# Nanobody mutants against a Burkholderia cenocepacia OmpA family protein

Target, an OmpA family protein from Burkholderia cenocepacia: MMATVGRTIAASVPGAYVQVVGYTDNVPAGAISRGNNQAPSKARAREVARIFAAAGVPMQNISATGQGDADPLADNGTAPGRSRNRRVEVTVSN

Starting nanobody binder (numbered sequentially, not by an antibody scheme): QVQLVESGGGLVQAGGSLRLSCAASGSDSGFFAMGWYRQAPGKQRELVAAIIDDGILIYADSVKGRFTLSRDNAKNTVYLQMNSLKPEDTAVYYCNVLREGDYWGQGTQVTVSS

Computed backbone of the complex, before any changes:
């Protein structure tokens, strides 16, 4: 399913640049050098980036970064809010 | 067979807001991906925003920061909150959902006047 979605998006925007940014909720993921979940957020971004690459987006057109627990979408004080904050945001430009 | 009911389009002044809704019915399971594409006269259909498996949010660069996509899984409904609308956002907006197949709405017109 993920590969099929990646191919559909890649086919609809040929030549696109794909920026992948990972986010976490505010729950620490262990002892990480930055302490704000940077490493896990970048790992999520890289996983999604590999899907787009496998779907045919050239690697030079993909960037993957992590923003840790920055920019929450919802209340980190609730389980539903934390679930919404654990996400990957993708920006597609032509 | 999946049915899509789109709503929330219309005419709005530049700087205004609209909220699009797309309710998917005809399946007992949730959808893997839901989102919106748009097509202006004389242009190709382009991705606006999509949500995949509740954890991947995709936005066109031209709408990032102004449009917010959300999904209500209990209602199989996706919403597109469109703020700070510009005349270049004028288009027919198509709901798109993916499960076993690829399903498209009939489109809803959004017109942003200057």
């Amino acid at each position: 399913m993920m590969a099929t979605v990646g191919r559909t998006i890649a086919a609809s925007v040929p030549g696109a640049y794909v920026q992948v940014v990972g986010y976490t909720d505010n729950v620490p993921a262990g002892a990480i050098s930055r302490g704000n979940n940077q490493a896990p957020s970048k790992a999520r971004a890289r996983e999604v980036a590999r899907i787009f690459a496998a779907a045919g987006v050239p690697m030079q057109n993909i960037s993957a970064t992590g923003q840790g627990d920055a920019d929450p979408l919802a209340d980190n004080g609730t389980a539903p809010g934390r679930s919404r904050n654990r996400r990957v945001e993708v920006t597609v430009s032509n | 067979q999946v049915q899509l009911v789109e709503s929330g389009g219309g005419l709005v002044q530049a700087g205004g807001s609209l909220r699009l809704s797309c309710a998917a019915s005809g399946s007992d399971s949730g959808f893997f991906a839901m989102g919106w594409y748009r097509q202006a006269p004389g242009k190709q259909r382009e991705l606006v925003a999509a949500i995949i498996d509740d954890g991947i949010l995709i936005y066109a660069d031209s709408v990032k920061g102004r449009f917010t996509l959300s999904r209500d899984n209990a209602k199989n409904t996706v919403y597109l909150q469109m703020n700070s609308l510009k005349p270049e956002d004028t288009a027919v907006y198509y709901c798109n959902v993916l499960r076993e197949g690829d399903y498209w709405g009939q489109g809803t017109q959004v017109t942003v006047s200057s």

All structures and binding outcomes here were computed, and none was checked by experiment.

## Phe32Leu and Arg99Phe

The binder's Phe32, in CDR1, rested against target Met1 and Met2, while Arg99 in CDR3 only grazed Met1. Carrying Phe32Leu and Arg99Phe, the binder was predicted to attach about as firmly as before, and the starting design remained the parent sequence. Leu32 kept only Met1, Phe99 found no stable partner, and the binder's Lys64 gained a salt bridge to target Glu89. Either the changes mattered little or they offset each other.

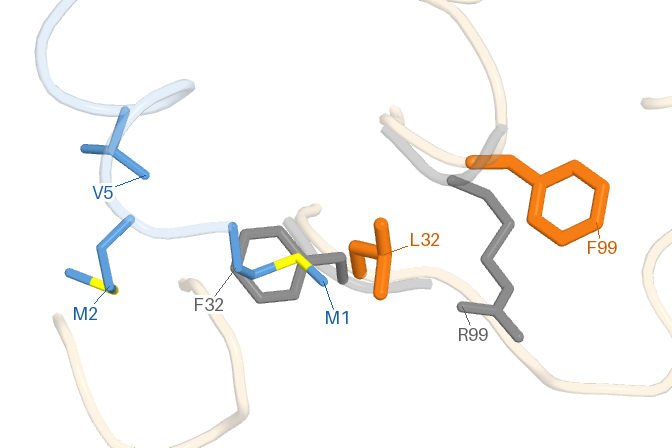
Phe32Leu and Arg99Phe near target Met1, Met2 and Val5, with old side chains gray, new ones orange and target residues blue. In every panel, a dashed line is a polar contact in that particular model; some don't hold up in repeat predictions, and the text doesn't count them.

## Leu57Pro and Arg99Lys

Leu57, in the binder's CDR2, made backbone hydrogen bonds with target strand residues Val88 and Val90 and leaned on Glu89; Arg99 brushed target Met1. When Leu57Pro and Arg99Lys were examined together, predicted binding was greatly diminished, and both were dropped. No reliable pose emerged. Proline lacks the amide hydrogen used in strand pairing, making it the likelier culprit, although it was not tested alone.

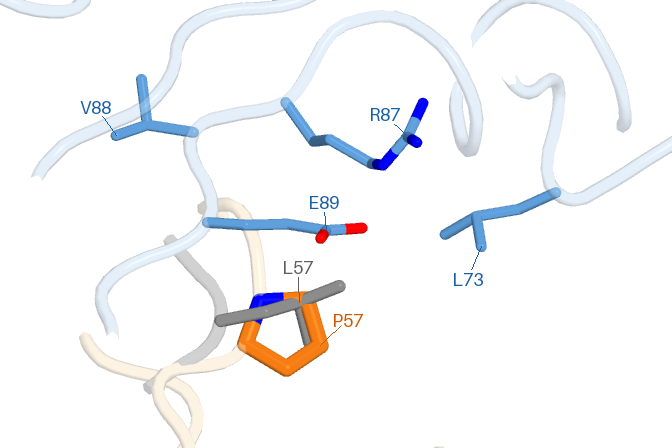
Leu57Pro laid onto the parent's pose, beside target Leu73, Arg87, Val88 and Glu89.

## Leu57Val

Leu57Val shortened the binder residue that paired with target Val88 and Val90 and touched Glu89. The predicted change in binding was a large decrease, so leucine stayed. The complex could not be modelled with confidence. Valine generally suits strands, which suggested a local problem: too little reach, or branching too near the backbone.

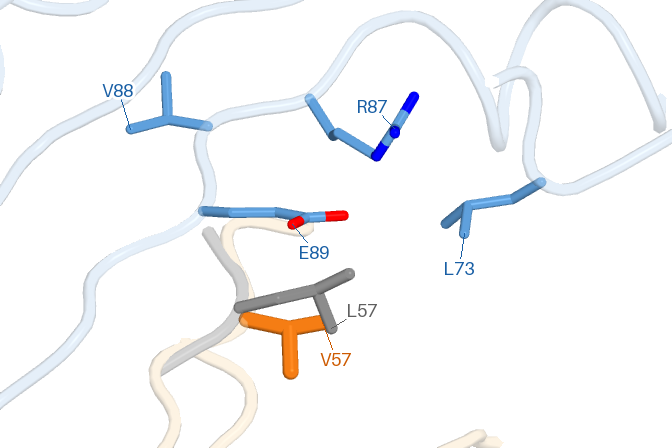
Leu57Val laid onto the parent's pose, beside target Leu73, Arg87, Val88 and Glu89.

## Leu57Ile

Leu57Ile preserved the size of the binder side chain against target Glu89 but moved its branch to the beta carbon. This mutant was expected to attach far less firmly and was set aside. It too lacked a dependable pose. Since isoleucine and valine share that early branch, shape seemed a better explanation than lost bulk.

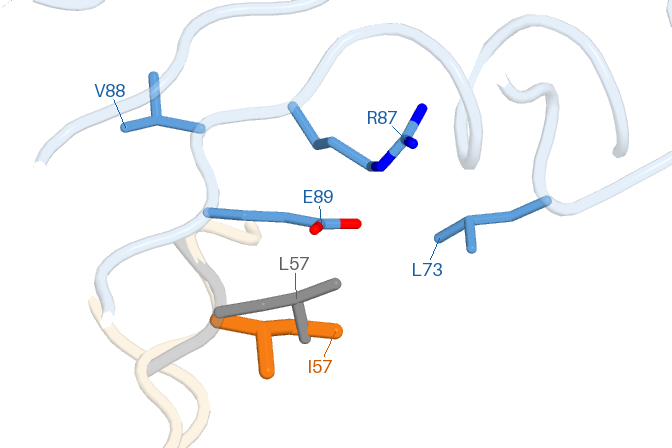
Leu57Ile laid onto the parent's pose, beside target Leu73, Arg87, Val88 and Glu89.

## Ile58Leu and Tyr59Met

Further along CDR2, the binder's Ile58 lay against target Val90, and Tyr59 formed backbone hydrogen bonds with Val90 and Val92. Ile58Leu and Tyr59Met together sharply diminished predicted binding, and neither was kept. The binder had no convincing placement. Both side chains were still hydrophobic, so that property alone appeared insufficient in this stretch.

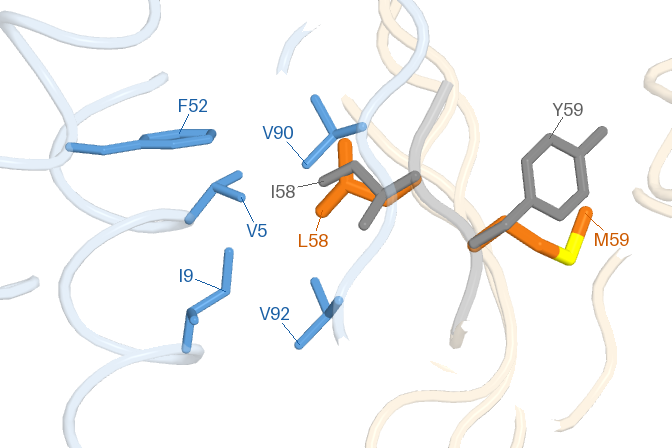
Ile58Leu and Tyr59Met with target Val5, Ile9, Phe52, Val90 and Val92.

## Phe32Met

Phe32Met replaced the binder's ring against target Met1 and Met2 with a flexible chain. The predicted change in binding was an increase, and this mutant became the parent sequence. Met32 touched only Met1, as leucine had, so the contacts did not explain the gain. Methionine may simply have adapted more easily to the target's N-terminal end.

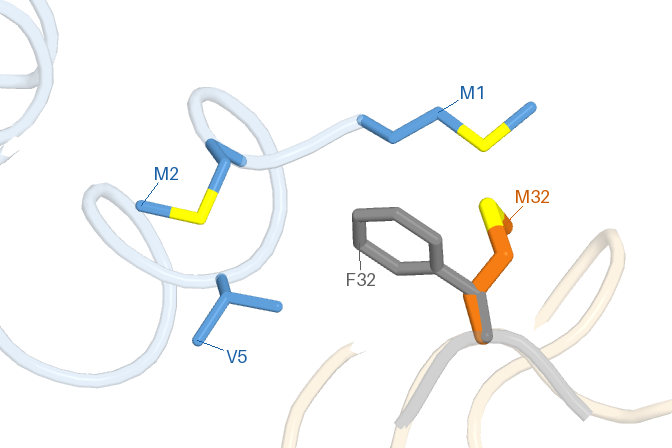
Phe32Met beside target Met1, Met2 and Val5.

## Tyr59Trp and Leu98Phe

The binder's Tyr59 paired through its backbone with target Val90 and Val92, and Leu98 in CDR3 just reached target Thr4 and Val5. With Tyr59Trp and Leu98Phe, predicted attachment was about equally firm, and the parent sequence stood. Trp59 preserved the backbone bonds, Phe98 settled against target Met1, and the binder's Ile52 traded target Val5 for Met1. A different aromatic ring thus seemed acceptable at 59.

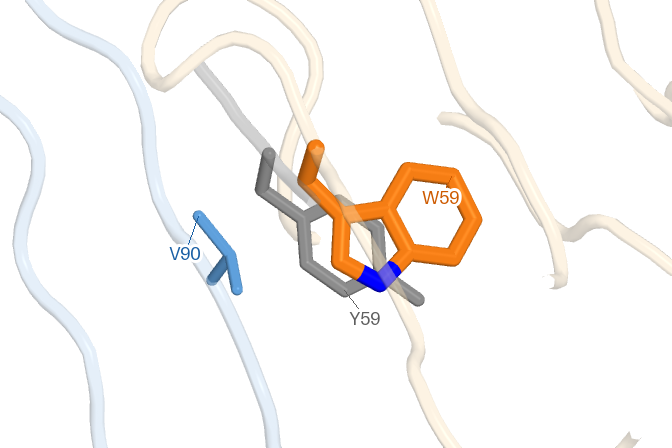
Tyr59Trp beside target Val90.

## Ile58Phe and Tyr59Ile

Ile58Phe put a ring where the binder met target Val90, while Tyr59Ile removed one from the residue bonded to Val90 and Val92. Predicted binding was severely diminished by the pair, which was discarded. No trustworthy pose was found. Crowding at 58 and loss of the ring at 59 were both plausible causes.

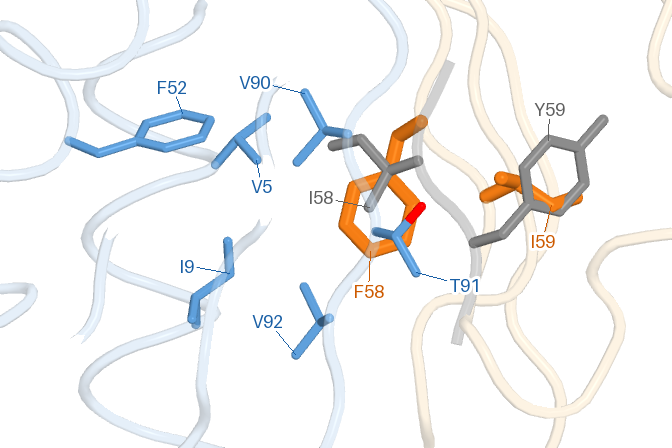
Ile58Phe and Tyr59Ile with target Val5, Ile9, Phe52 and Val90 to Val92.

## Leu57Arg

Leu57Arg introduced a positive charge at the binder position that touched target Glu89 and paired with Val88 and Val90. The predicted change in binding was a decrease, and leucine was retained. Arg57 kept the backbone bonds and reached target Leu73, while the binder's Ile52 picked up target Met1. However, Arg57 formed no salt bridge with Glu89 and came close to target Arg84. Its unbranched stem may have allowed the pairing, with charge repulsion accounting for the loss.

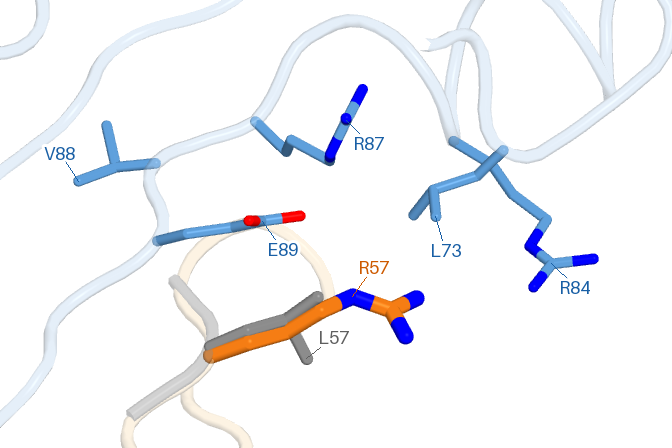
Leu57Arg among target Leu73, Arg84, Arg87, Val88 and Glu89.

## Ile52Val and Ile58Arg

In the parent sequence, Ile52 of CDR2 contacted the target helix and Ile58 contacted target Val90. Carrying Ile52Val and Ile58Arg, the binder was predicted to attach much less firmly, so both were rejected. Its position on the target was uncertain. A charge in the nonpolar surroundings of 58 was probably costly, though the shorter Val52 could have contributed.

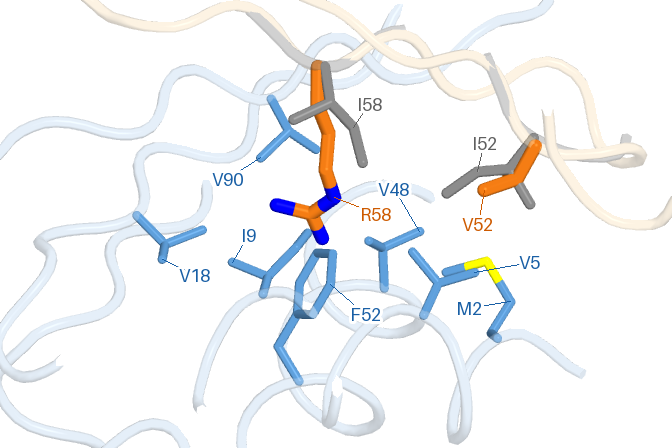
Ile52Val and Ile58Arg laid onto the parent's pose, near target Met2, Val5, Ile9, Val48, Phe52 and Val90.

## Leu57Arg and Tyr59Asp

The binder's Leu57 and Tyr59 together bonded to the backbone of target Val88, Val90 and Val92. Here Leu57Arg was combined with Tyr59Asp, and predicted binding fell steeply; the parent sequence was unchanged. Both residues kept their backbone bonds, but the binder's Ile56 lost target Val48. Because Leu57Arg alone had cost less, aspartate at 59 appeared to add a penalty despite the intact pairing.

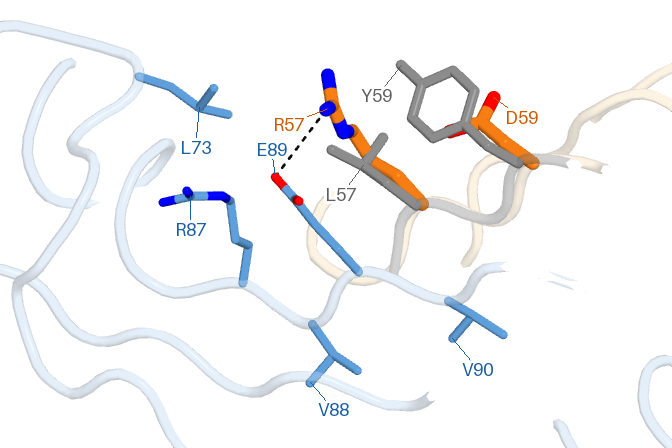
Leu57Arg and Tyr59Asp with target Leu73 and Arg87 to Val90.

## Leu57Asp and Tyr59Leu

Leu57Asp placed an acid where the binder had touched target Glu89, and Tyr59Leu altered the residue paired with Val90 and Val92. The computed effect on binding was a large decrease, and neither mutation went forward. The model gave no credible pose. Repulsion from Glu89 or removal of the aromatic ring could each have been responsible.

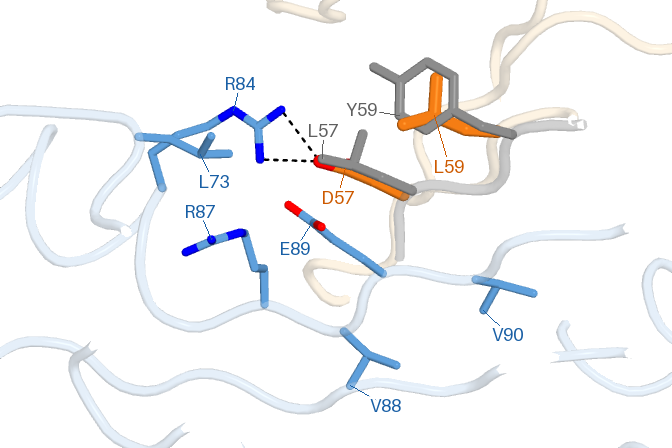
Leu57Asp and Tyr59Leu with target Leu73, Arg84 and Arg87 to Val90.

## Ile58Leu

Ile58Leu, now on its own, changed only the branching of the binder side chain on target Val90. The mutant was predicted to attach far less firmly, so isoleucine remained. Leu58 touched both Val90 and Val92, and the extra contact did not account for the loss. Position 58 seemed to prefer beta branching, the reverse of its neighbor at 57, perhaps because it steadied the strand and fitted the space better.

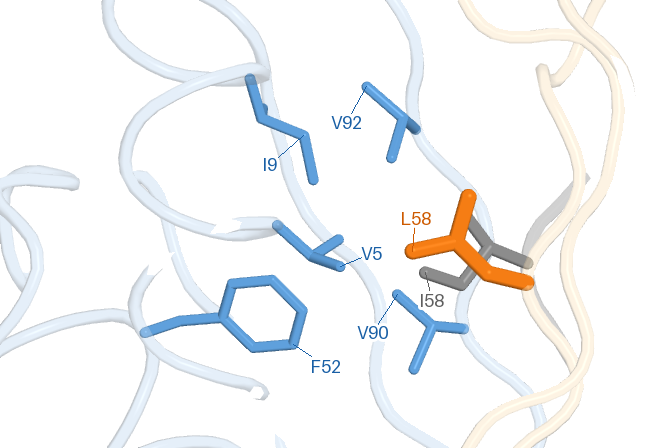
Ile58Leu with target Val5, Ile9, Phe52, Val90 and Val92.

## Ile56Tyr and Tyr59Leu

The binder's Ile56, in CDR2, nestled against target Met2 and Val48, while Tyr59 paired with Val90 and Val92. Ile56Tyr with Tyr59Leu greatly weakened predicted binding and was not adopted. No pose could be assigned with confidence. Tyrosine may have been too large between the target's helices, but Leu59 had also appeared in another poor mutant, so the cause stayed open.

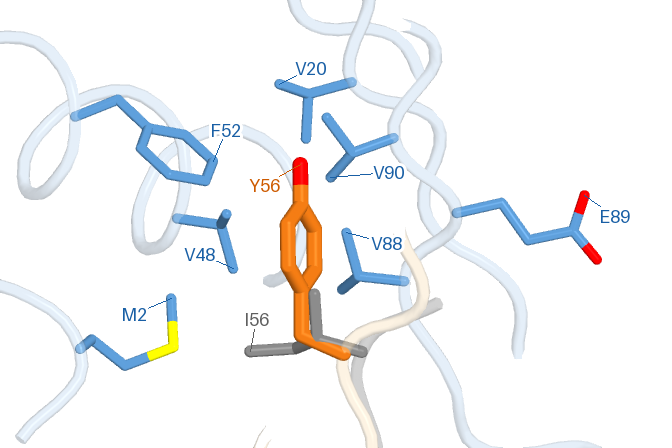
Ile56Tyr laid onto the parent's pose, near target Met2, Val20, Val48, Phe52, Val88 and Val90.

## Gly55Asp and Leu98Ile

Gly55, in the binder's CDR2, offered only a backbone hydrogen bond to target Val88, and Leu98 skimmed target Thr4 and Val5. For Gly55Asp with Leu98Ile, the predicted change in binding was an increase, making this the new parent sequence.

Asp55 kept the backbone bond and added a salt bridge to target Arg44, while Ile98 packed against Val5 and Thr8. The binder's Met32, Ala33 and Tyr37 gained target Met2, Val5 and Ser12, respectively, although Ile56 lost Met2 and Leu57 lost Glu89. Charge pairing and closer seating on the N-terminal helix could both have helped; their shares were not separable.

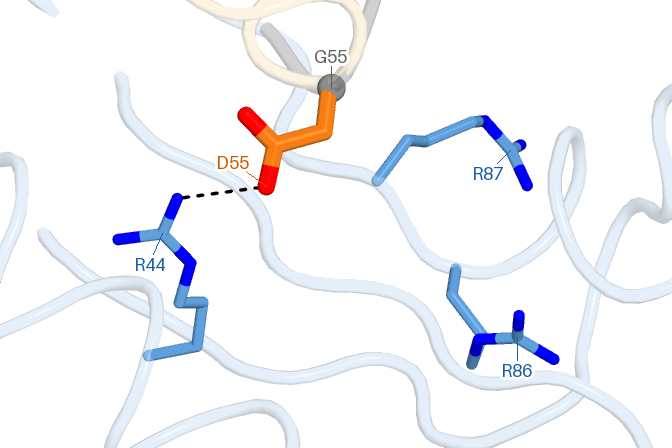
Gly55Asp near target Arg44, Arg86 and Arg87.

## Ile58Val and Asp102Ser

The binder's Ile58 sat on target Val90, and Asp102 in CDR3 made only glancing contact with target Thr8. Carrying Ile58Val and Asp102Ser, the binder was predicted to attach more firmly, and both entered the parent sequence. Val58 and Ser102 had the same partners as before, leaving the gain unexplained by contacts. Valine did preserve the beta branch, but removing the charge at 102 could equally have mattered.

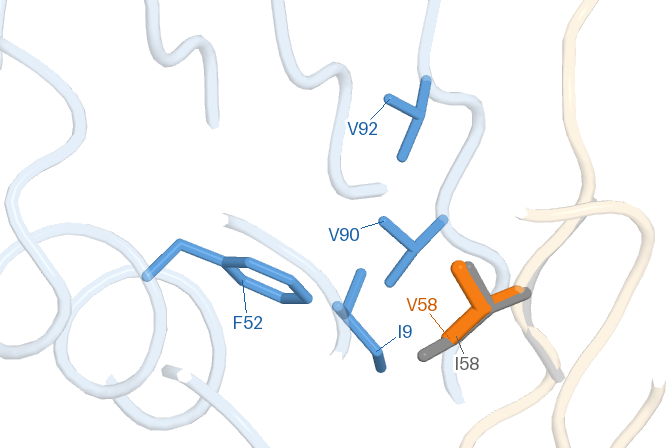
Ile58Val with target Ile9, Phe52, Val90 and Val92.

## Asp55Tyr and Glu100Gln

The binder's Asp55 held the salt bridge to target Arg44 and the backbone bond to Val88, while Glu100 in CDR3 brushed target Met1. Predicted binding was essentially unaffected by Asp55Tyr and Glu100Gln, so the parent sequence was kept. Tyr55 retained the backbone bond and spread over target Arg44, Val48, Arg87 and Val88; Gln100 lightly touched Met1 and Thr4. Broad packing apparently could stand in for the salt bridge.

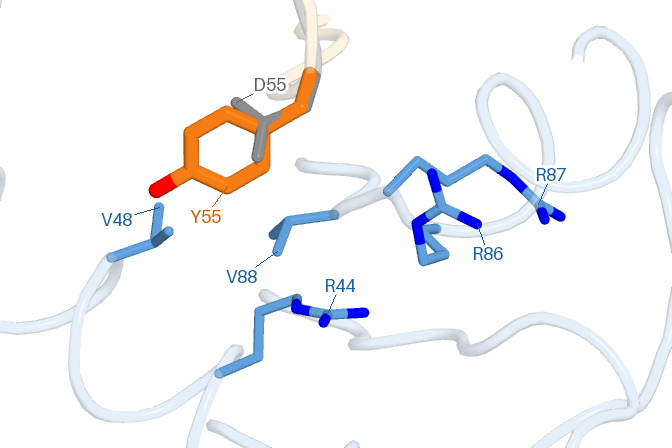
Asp55Tyr with target Arg44, Val48, Arg86, Arg87 and Val88.

## Ala33Met and Arg99Gly

Ala33, in the binder's CDR1, rested on target Val5, and Arg99 scarcely reached Met1. Ala33Met with Arg99Gly produced no appreciable change in predicted binding and was not carried forward. Met33 still contacted only Val5, and Gly99 remained marginal at Met1. The added bulk found no new partner, and the arginine side chain seemed dispensable.

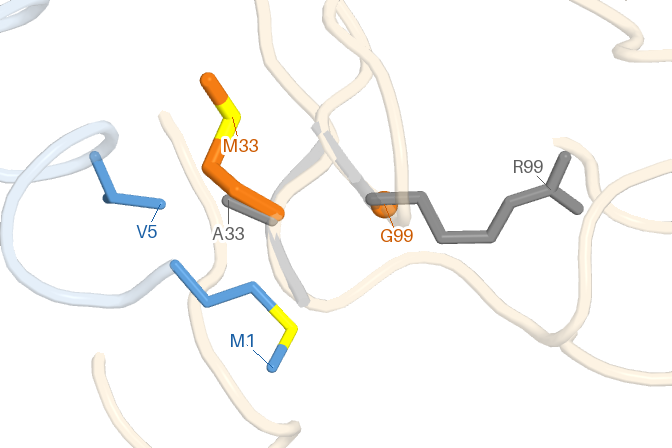
Ala33Met and Arg99Gly near target Met1 and Val5.

## Val58Trp and Tyr59Val

The binder's Val58 lay on target Val90, next to the backbone bonds from Tyr59 to Val90 and Val92. With Val58Trp and Tyr59Val, the binder was expected to attach far less firmly, and both were discarded. No reliable complex was obtained. As with Ile58Phe and Tyr59Ile, moving the ring from 59 to 58 may have both crowded the interface and destabilized the strand.

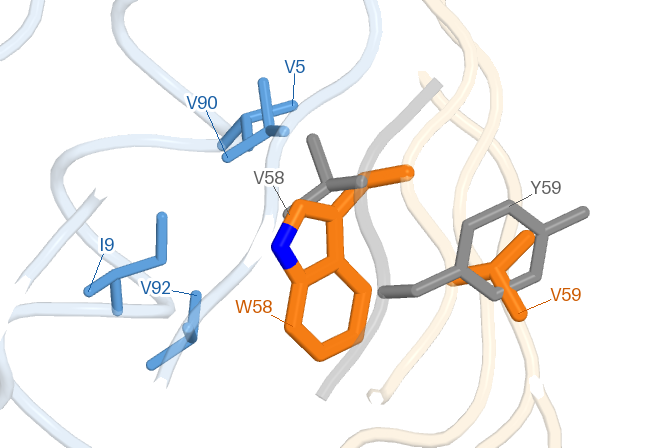
Val58Trp and Tyr59Val with target Val5, Ile9, Val90 and Val92.

## The final design and the target's preferences

The best design came from the Ile58Val and Asp102Ser mutant, which also carried Phe32Met, Gly55Asp and Leu98Ile. Its interface was confidently modelled, and its predicted binding was far better than that of the starting design.

Final sequence: QVQLVESGGGLVQAGGSLRLSCAASGSDSGFMAMGWYRQAPGKQRELVAAIIDDDILVYADSVKGRFTLSRDNAKNTVYLQMNSLKPEDTAVYYCNVIREGSYWGQGTQVTVSS

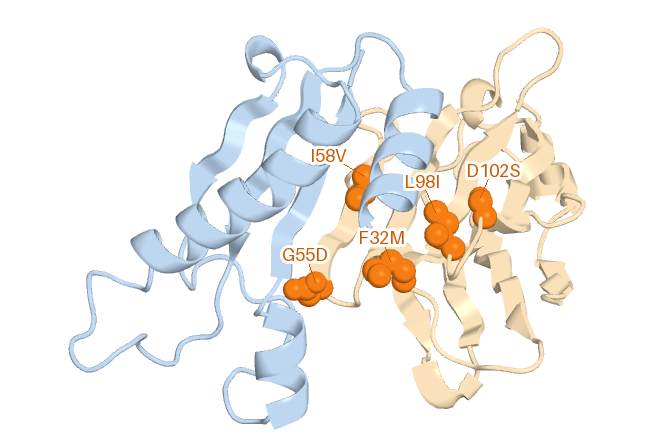
The whole final complex, with the target pale blue, the binder pale orange and side chains that differ from the start as orange spheres.

The predictions favored a binder that paired with the target's strand at Val88, Val90 and Val92, using the backbone of binder residues 55, 57, 59 and 61. Framework residues Asp61 and Lys64 also held target Thr91. Along this stretch, the preferred side chains were leucine at 57, a small beta-branched valine or isoleucine at 58, and an aromatic ring at 59, though 59 was never changed alone. Position 55 accommodated either aspartate or tyrosine against target Arg44, and Ile56 covered Val48 and Val88.

The target's N-terminal helix provided the other surface, where the models favored mainly nonpolar cover. The binder's Met32, Ala33, Ile52 and Ile98 shared target Met1, Met2, Thr4, Val5 and Thr8, while framework Trp104 met Thr8, and Tyr37 and Leu47 met Ser12. Binder positions 99 and 100 appeared permissive.

The predictions argued against beta branching or arginine at binder position 57 and leucine at 58. On the weaker evidence of paired mutations, they also disfavored proline or aspartate at 57, rings or arginine at 58, tyrosine at 56, and nonaromatic residues at 59. In the paired strand, matching side-chain shape appeared to matter more than adding contacts.